Interviewer: One target residue catches my eye: a phenylalanine on a helix, close to several isoleucines and methionines. What are we looking at?

Designer: The target is the N-terminal domain of an IS110-like transposase from Lactobacillales, and the binder is a 78-residue miniprotein. The structures and the binding effects alike are computed estimates, and experiments would still have to confirm them.

Interviewer: Here are the two sequences we start from.
Target: MQVTFGIDVSKFTSTICELISKSKNELTITNDCSGFIQLLKELSAFSKHPQIIFEATGVYSRRLQAFLKIMTMIM
Starting binder: NGEVDFSGMTDDELIEFAKRNPNYAVGSLDPGRHKRVMKKLIKKLEKIAEKISDPDEWLIEFKEAAKEAKEEIKELEQ

Folding the sequences together gives this model.
């Protein structure tokens, strides 16, 4: 079973859409240290390899982009 | 443009979308084999966030902590 996270970035928050098979769940985080830690905890809770997809454009996405690139480095 | 709705896409459709759209990044994580390392990393990052509120400075510390976690994972895989 594949888990995919789609991320929509806005000025102060990002909405993460968790797609597990055909089920949809949403998580909203702040675009700061505590929000990124929350996202890391969510991603690390899965026993399968979640795939993460996000739009790497706009000024508001640069911190989230940096966070996610660092996470992929651990793999 | 942030108008793409991922909620209607299958896993295969998301993968094909990322291949056609180079401005999108795709990655994966295998947390199941390294949960202890990941828990340790998370605790370290929480402590850093108590001292550093600037997300840009915190991300620098995260990068350094992530390098340490990667090296620990490499040692476990030997």
């Amino acid at each position: 079973m594949q888990v995919t996270f789609g991320i929509d970035v806005s000025k102060f928050t990002s909405t993460i859409c968790e797609l597990i098979s055909k089920s949809k769940n949403e998580l909203t985080i702040t675009n700061d240290c505590s929000g990124f830690i929350q996202l890391l905890k969510e991603l690390s809770a899965f026993s399968k390899h979640p795939q993460i997809i996000f739009e790497a454009t706009g000024v508001y996405s640069r911190r989230l982009q940096a966070f996610l690139k660092i996470m992929t480095m651990i793999m | 443009n942030g108008e793409v709705d991922f909620s209607g896409m299958t896993d295969d459709e998301l993968i094909e979308f990322a291949k056609r759209n180079p401005n999108y990044a795709v990655g994966s994580l295998d947390p199941g084999r390294h949960k202890r390392v990941m828990k340790k990393l998370i605790k370290k990052l929480e402590k850093i966030a108590e001292k550093i509120s600037d997300p840009d400075e915190w991300l620098i510390e995260f990068k350094e902590a992530a390098k340490e976690a990667k090296e620990e994972i490499k040692e476990l895989e030997q």

Designer: That phenylalanine is the target's F67. In the starting model, the binder's L59 and F62, both on helix 3, rest against it. Nearby, binder D56 forms salt bridges with target R62 and R63. On another face, the binder's strand 1 runs along target strand residues I52 to F54, joined by backbone hydrogen bonds. The starting binder is our first baseline, and each mutant is compared with the baseline of the moment.

Interviewer: Start in that strand. If you try V26I in the binder, what outcome for binding do you anticipate?

Designer: Essentially no change is predicted, so the baseline stays. V26 lies against target I53. I26 has only light contact with Q51, I52 and I53. Both side chains are aliphatic and close in size, which probably explains the small effect.

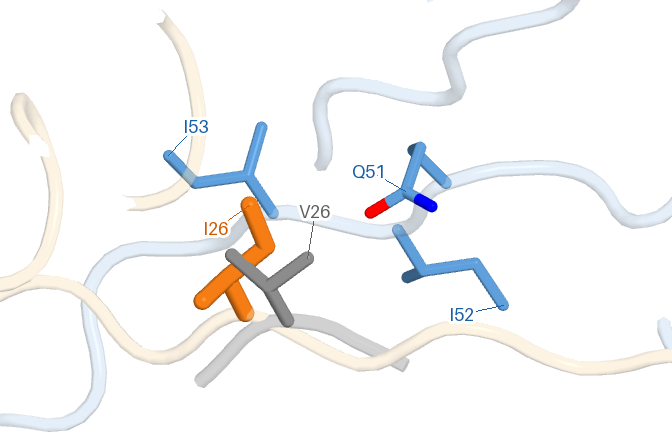
Close-up of V26I with target residues Q51, I52 and I53; the old side chain is gray, the new one orange and the target's residues blue. Here and below, any dashes link polar atoms that lie close in one sampled model; a bond that most other predictions lack is treated as absent in the text.

Interviewer: Two residues along the same strand, how does the S28Y mutant stack up against the baseline on binding?

Designer: Roughly level, by prediction, and S28 is kept. The serine only grazes target H49, P50 and M75, while the tyrosine lies against Q51. The larger aromatic ring finds a partner, but that contact apparently adds little overall.

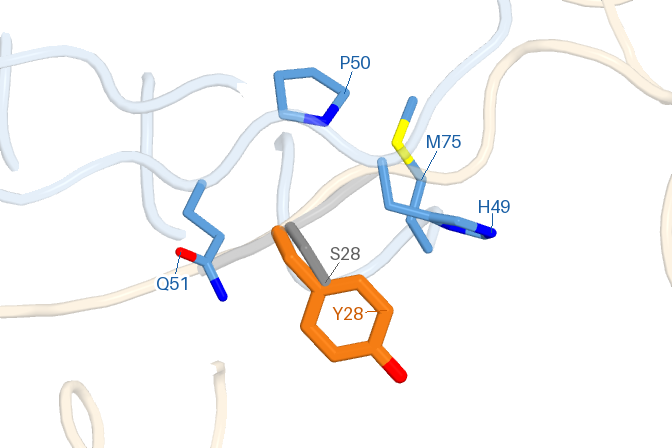
Close-up of S28Y with target residues H49, P50, Q51 and M75.

Interviewer: Now the loop at the binder's N-terminus. True or false: G2H strengthens binding to the target.

Designer: False; predicted binding is essentially unchanged, and the edit is not carried forward. G2 has no lasting contact with the target. H2 gains a hydrogen bond to target D8, a sensible match for a polar side chain, but one polar contact may be too little to shift the balance.

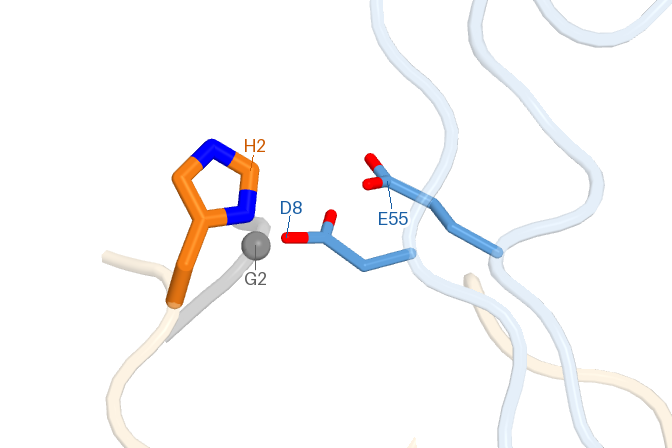
Close-up of G2H, with the old binder laid onto the new pose and target residues D8 and E55 drawn.

Interviewer: Back to helix 3, where F62 faces that phenylalanine. If you try F62Q, what do you anticipate?

Designer: Essentially no change in the prediction, so F62 remains. The phenylalanine sits against target F67, I70 and M71. Q62 still touches all three, and its side chain adds a hydrogen bond to the backbone of F67. That bond may offset the lost aromatic surface. Elsewhere, binder M38 gains M75 and L41 gains M71, while K67 and K70 lose their contacts with M73.

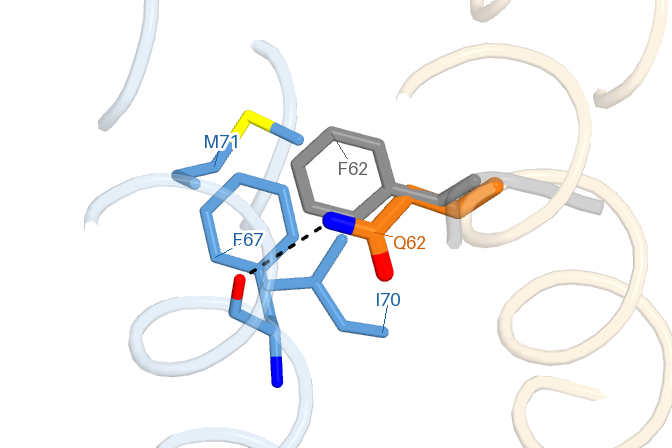
Close-up of F62Q with target residues F67, I70 and M71.

Interviewer: Over on helix 1, how does the L14W mutant compare with the baseline?

Designer: It is modelled as roughly level, and L14 stays. The leucine rests on target T4. The tryptophan keeps T4, reaches Q51 and I53, and forms a hydrogen bond to Q51. Binder M38 also gains I74, though K70 loses its hydrogen bond to the backbone of M73. The contacts don't explain why the larger side chain brings no gain.

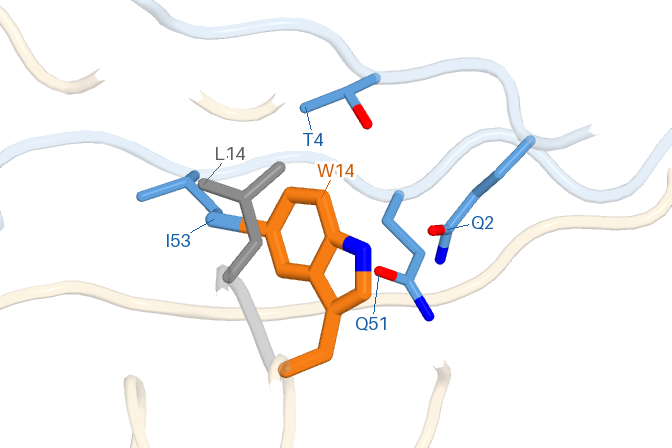
Close-up of L14W, with the old binder laid onto the new pose and target residues Q2, T4, Q51 and I53 drawn.

Interviewer: Strand 1 again, at a glycine. True or false: G27I strengthens binding.

Designer: True, binding is predicted to improve, and G27I joins the baseline. The backbone hydrogen bond between position 27 and target I52 survives. What is new is a side chain, which lies against F54 and L68. An aliphatic group suits those apolar neighbors, a likely reason for the gain. Other contacts move too: binder D5 forms a salt bridge with K24, P31 reaches L43 and M71, and K67 loses M73.

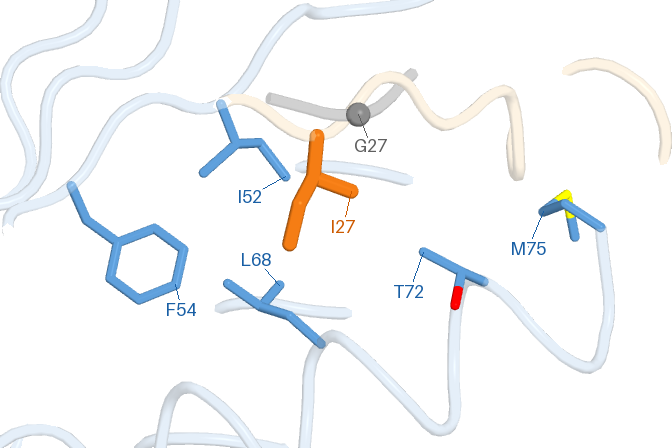
Close-up of G27I with target residues I52, F54, L68, T72 and M75.

Interviewer: With I27 in place, turn to F6, in the loop before helix 1. If you try F6A, what outcome do you anticipate?

Designer: An improvement, and a large one by prediction. F6A joins G27I in the baseline. It looks odd at first, because F6 rests against target I53 and A6 has no steady contact at all. The new contacts appear on helix 1: binder D11 now meets L19 and I20, and its side chain hydrogen-bonds to the backbone of I20. The smaller alanine may leave room for that arrangement, though this is only an inference. There are losses as well: D5 to K24, F17 to I53, and I27 to F54.

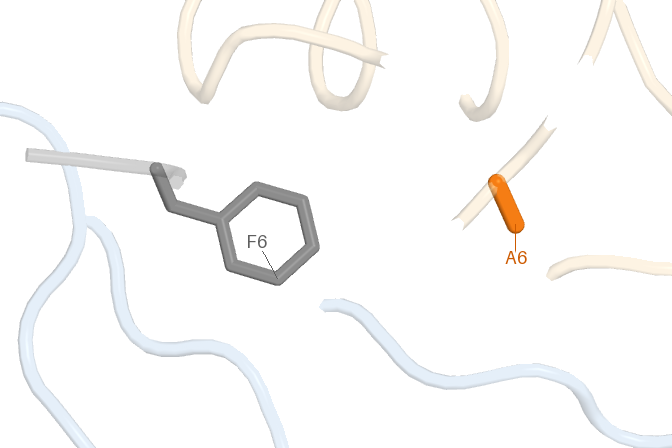
Close-up of F6A, with the old binder laid onto the new pose and no target residue close enough to be drawn.

Interviewer: Next, helix 2. How does the A49G mutant stack up against this new baseline?

Designer: Behind it, according to the prediction, so A49 is kept. The alanine makes light contact with target C33 and I37, and the glycine makes none. Losing even a small apolar group there may matter. Strand residue L29 also loses L43, P50 and M75, while I27 gains F54 and P31 gains L43 and S44.

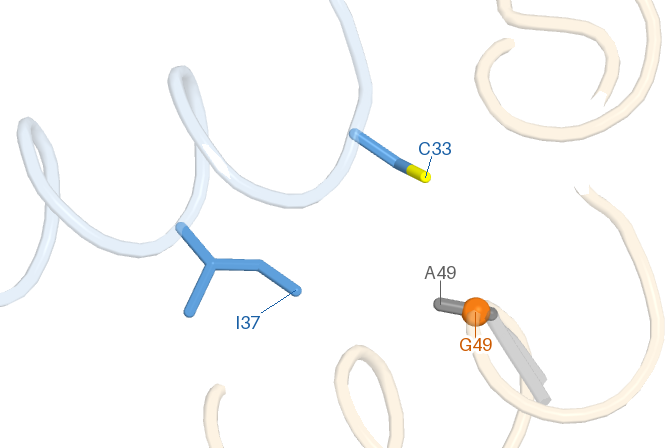
Close-up of A49G with target residues C33 and I37.

Interviewer: On helix 1, true or false: K19M strengthens binding.

Designer: False; binding is expected to be essentially unchanged, and K19 stays. Lysine and methionine alike just brush target Q51. With so little contact on either side of the edit, swapping a charged side chain for an apolar one probably has little to act on.

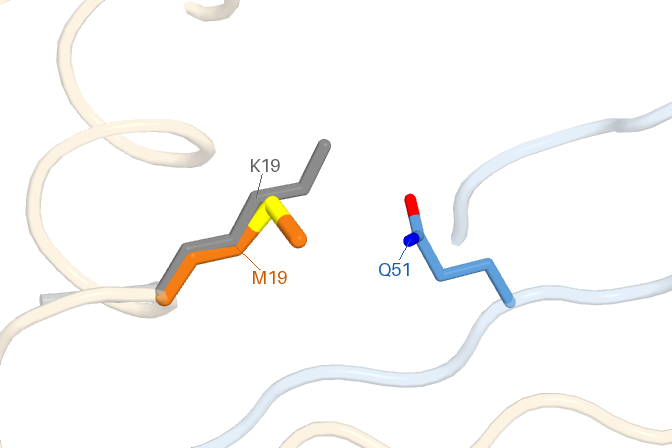
Close-up of K19M with target residue Q51.

Interviewer: P55 is on helix 3, near the target's R63. If you try P55V, what do you anticipate?

Designer: Essentially no change, as modelled, and the proline remains. P55 rests against target D32 and R63. V55 keeps both and adds F36, but binder L59 lets go of F36. One apolar contact seems to replace another.

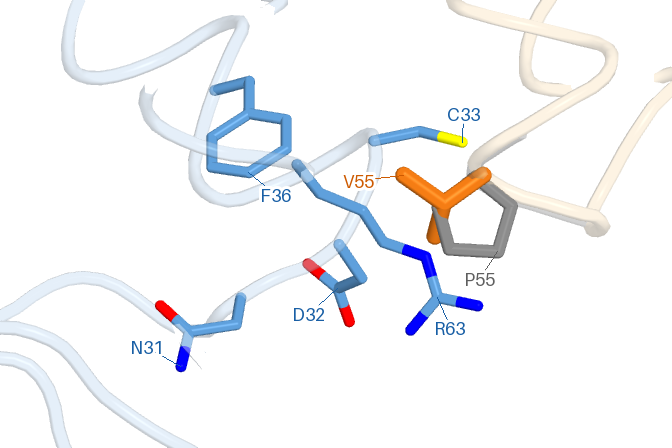
Close-up of P55V with target residues N31, D32, C33, F36 and R63.

Interviewer: Both chains have an I52. Taking the binder's, in the loop between helices 2 and 3, how does the I52F mutant compare?

Designer: Roughly level in the prediction, so the binder keeps its isoleucine. Before and after, the side chain has only a slight contact with target C33. Binder W58 gains F67, yet the aromatic ring at position 52 finds no new partner of its own, which fits the flat result.

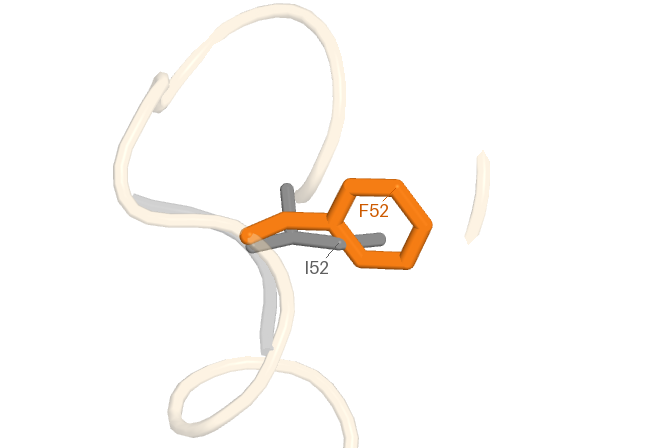
Close-up of I52F, with no target residue close enough to be drawn.

Interviewer: On helix 2, L45 faces the target's I37. True or false: L45H strengthens binding.

Designer: False; binding is predicted to get weaker, and L45 is retained. H45 still touches I37, but a polar ring is probably a poorer match than leucine for that aliphatic side chain. Around it, M38 loses I74, E46 loses I37 and A66 loses M73. New contacts from I27 to F54, and from P31 and H34 to M75, don't make up for it.

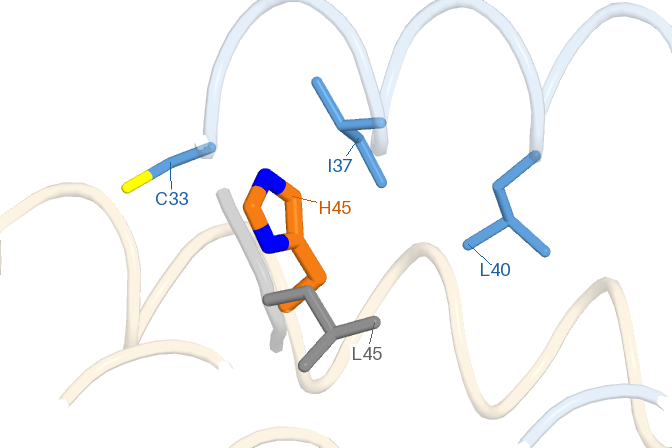
Close-up of L45H with target residues C33, I37 and L40.

Interviewer: Just before strand 1, if you try N23D, what outcome do you anticipate?

Designer: Essentially no change is expected, and N23 stays. Either residue keeps a backbone-to-backbone hydrogen bond with target A56 and rests against T57. Because that bond doesn't involve the side chain, it plausibly tolerates the added charge.

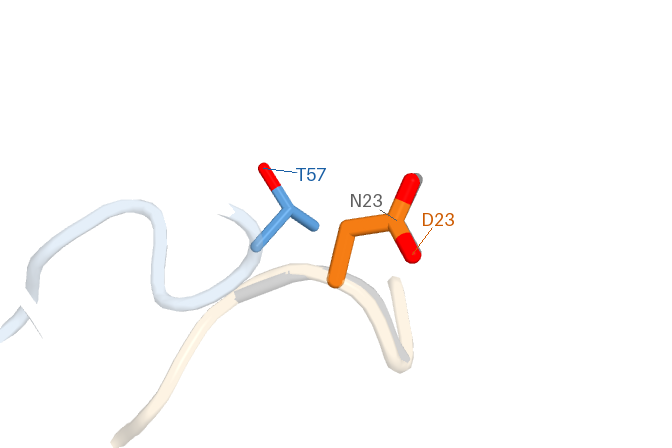
Close-up of N23D with target residue T57.

Interviewer: Return to F62, this time with a much smaller replacement. How does the F62A mutant stack up?

Designer: Behind the baseline, by prediction, so F62 remains. The phenylalanine covers target F67, I70 and M71, whereas A62 only skims I70. Glutamine, tested here on the earlier baseline, still reached all three and came out level, so side-chain size probably matters. Helix 1 shifts as well: D11 trades L19 and the I20 backbone for a hydrogen bond to T4, L14 picks up L19 and I20, and I15 loses T4.

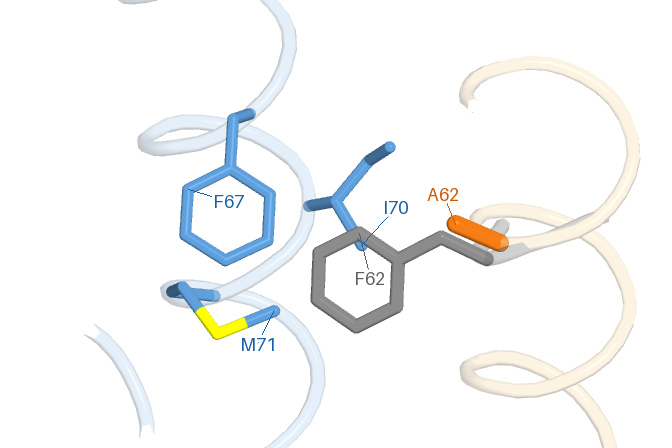
Close-up of F62A with target residues F67, I70 and M71.

Interviewer: P31 sits in the loop after strand 1. True or false: P31L strengthens binding.

Designer: False; the prediction is weaker binding, and the proline is kept. P31 rests against target F46 and P50. L31 leaves them for L43, S44, M71 and M75. Further off, M38 gains L40, W58 gains F67 and K63 gains M73, while L29 loses L43, L59 loses F36 and A66 loses M73. The contacts don't explain the decline, since the leucine touches more residues than the proline does.

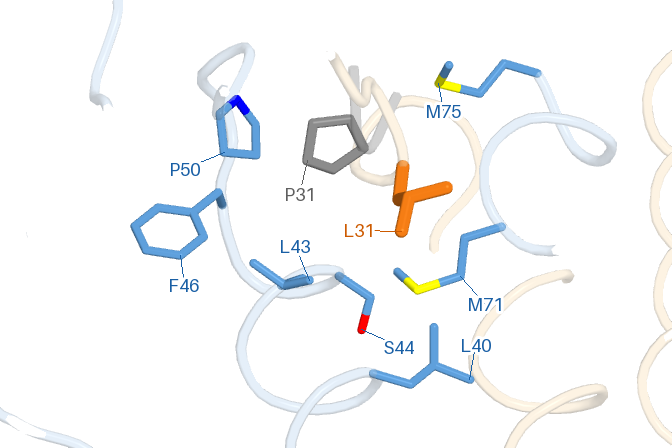
Close-up of P31L with target residues L40, L43, S44, F46, P50, M71 and M75.

Interviewer: And W58, on helix 3. If you try W58F, what do you anticipate?

Designer: A decline, as modelled, so the tryptophan stays. Both aromatics rest against the same target residues, C33, F36 and I37. The smaller ring probably covers them less fully. D11, L14 and I15 also shift just as they do in the F62A mutant.

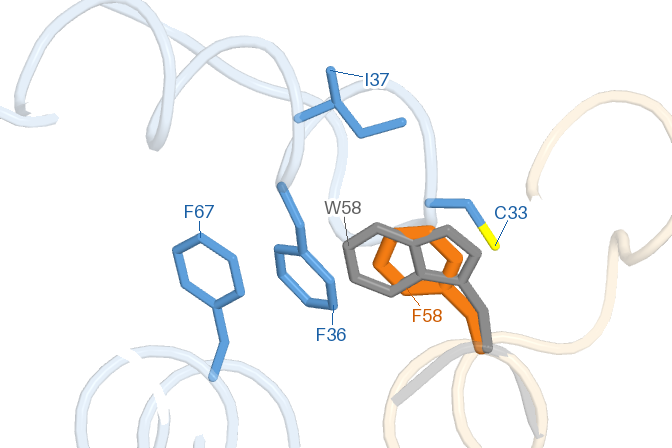
Close-up of W58F with target residues C33, F36, I37 and F67.

Interviewer: So which design stands at the end?

Designer: The baseline carrying G27I and F6A is the overall best, with binding predicted to be far better than the start.
Best binder: NGEVDASGMTDDELIEFAKRNPNYAVISLDPGRHKRVMKKLIKKLEKIAEKISDPDEWLIEFKEAAKEAKEEIKELEQ

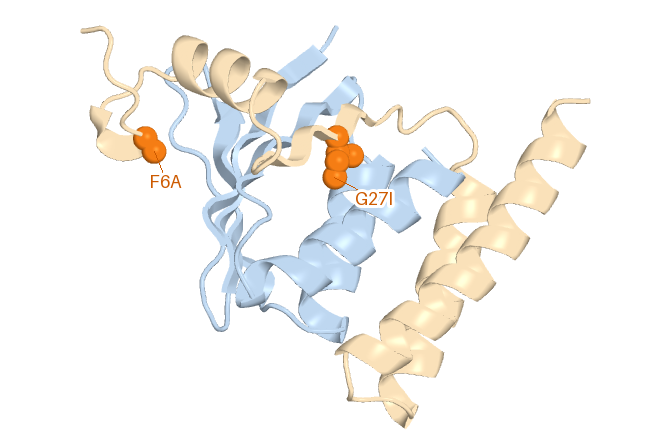
The whole final complex, target pale blue and binder pale orange, with the side chains that differ from the start as orange spheres.

Interviewer: What does this target want from a binder?

Designer: The predictions favor a strand laid along target residues I52 to A56, with backbone hydrogen bonds from binder positions 23, 25 and 27. At 27, an aliphatic side chain is preferred to glycine. At 26, valine and isoleucine do equally well.

On the helices, they favor a large aromatic at 58, with tryptophan ahead of phenylalanine, over C33, F36 and I37. Position 62 needs a side chain long enough to reach F67, I70 and M71: phenylalanine or glutamine, but not alanine. Leucine at 45 suits I37 better than histidine, and alanine at 49 is preferred to glycine. D56 and E46 put acids opposite R62, R63 and K41, a sensible charge match, though no edit tests either one.

Near the N-terminus, a small residue at 6 is strongly favored over phenylalanine, at least once I27 is present. The accompanying D11 contacts with L19 and I20 may be part of the reason. Proline is the better choice at 31, for reasons the contacts leave open.

What to avoid is trimming the apolar side chains that face the helices, or assuming that more contact means better binding. W14, Y28 and H2 all gain contacts without a predicted benefit, and L31 gains them and falls behind.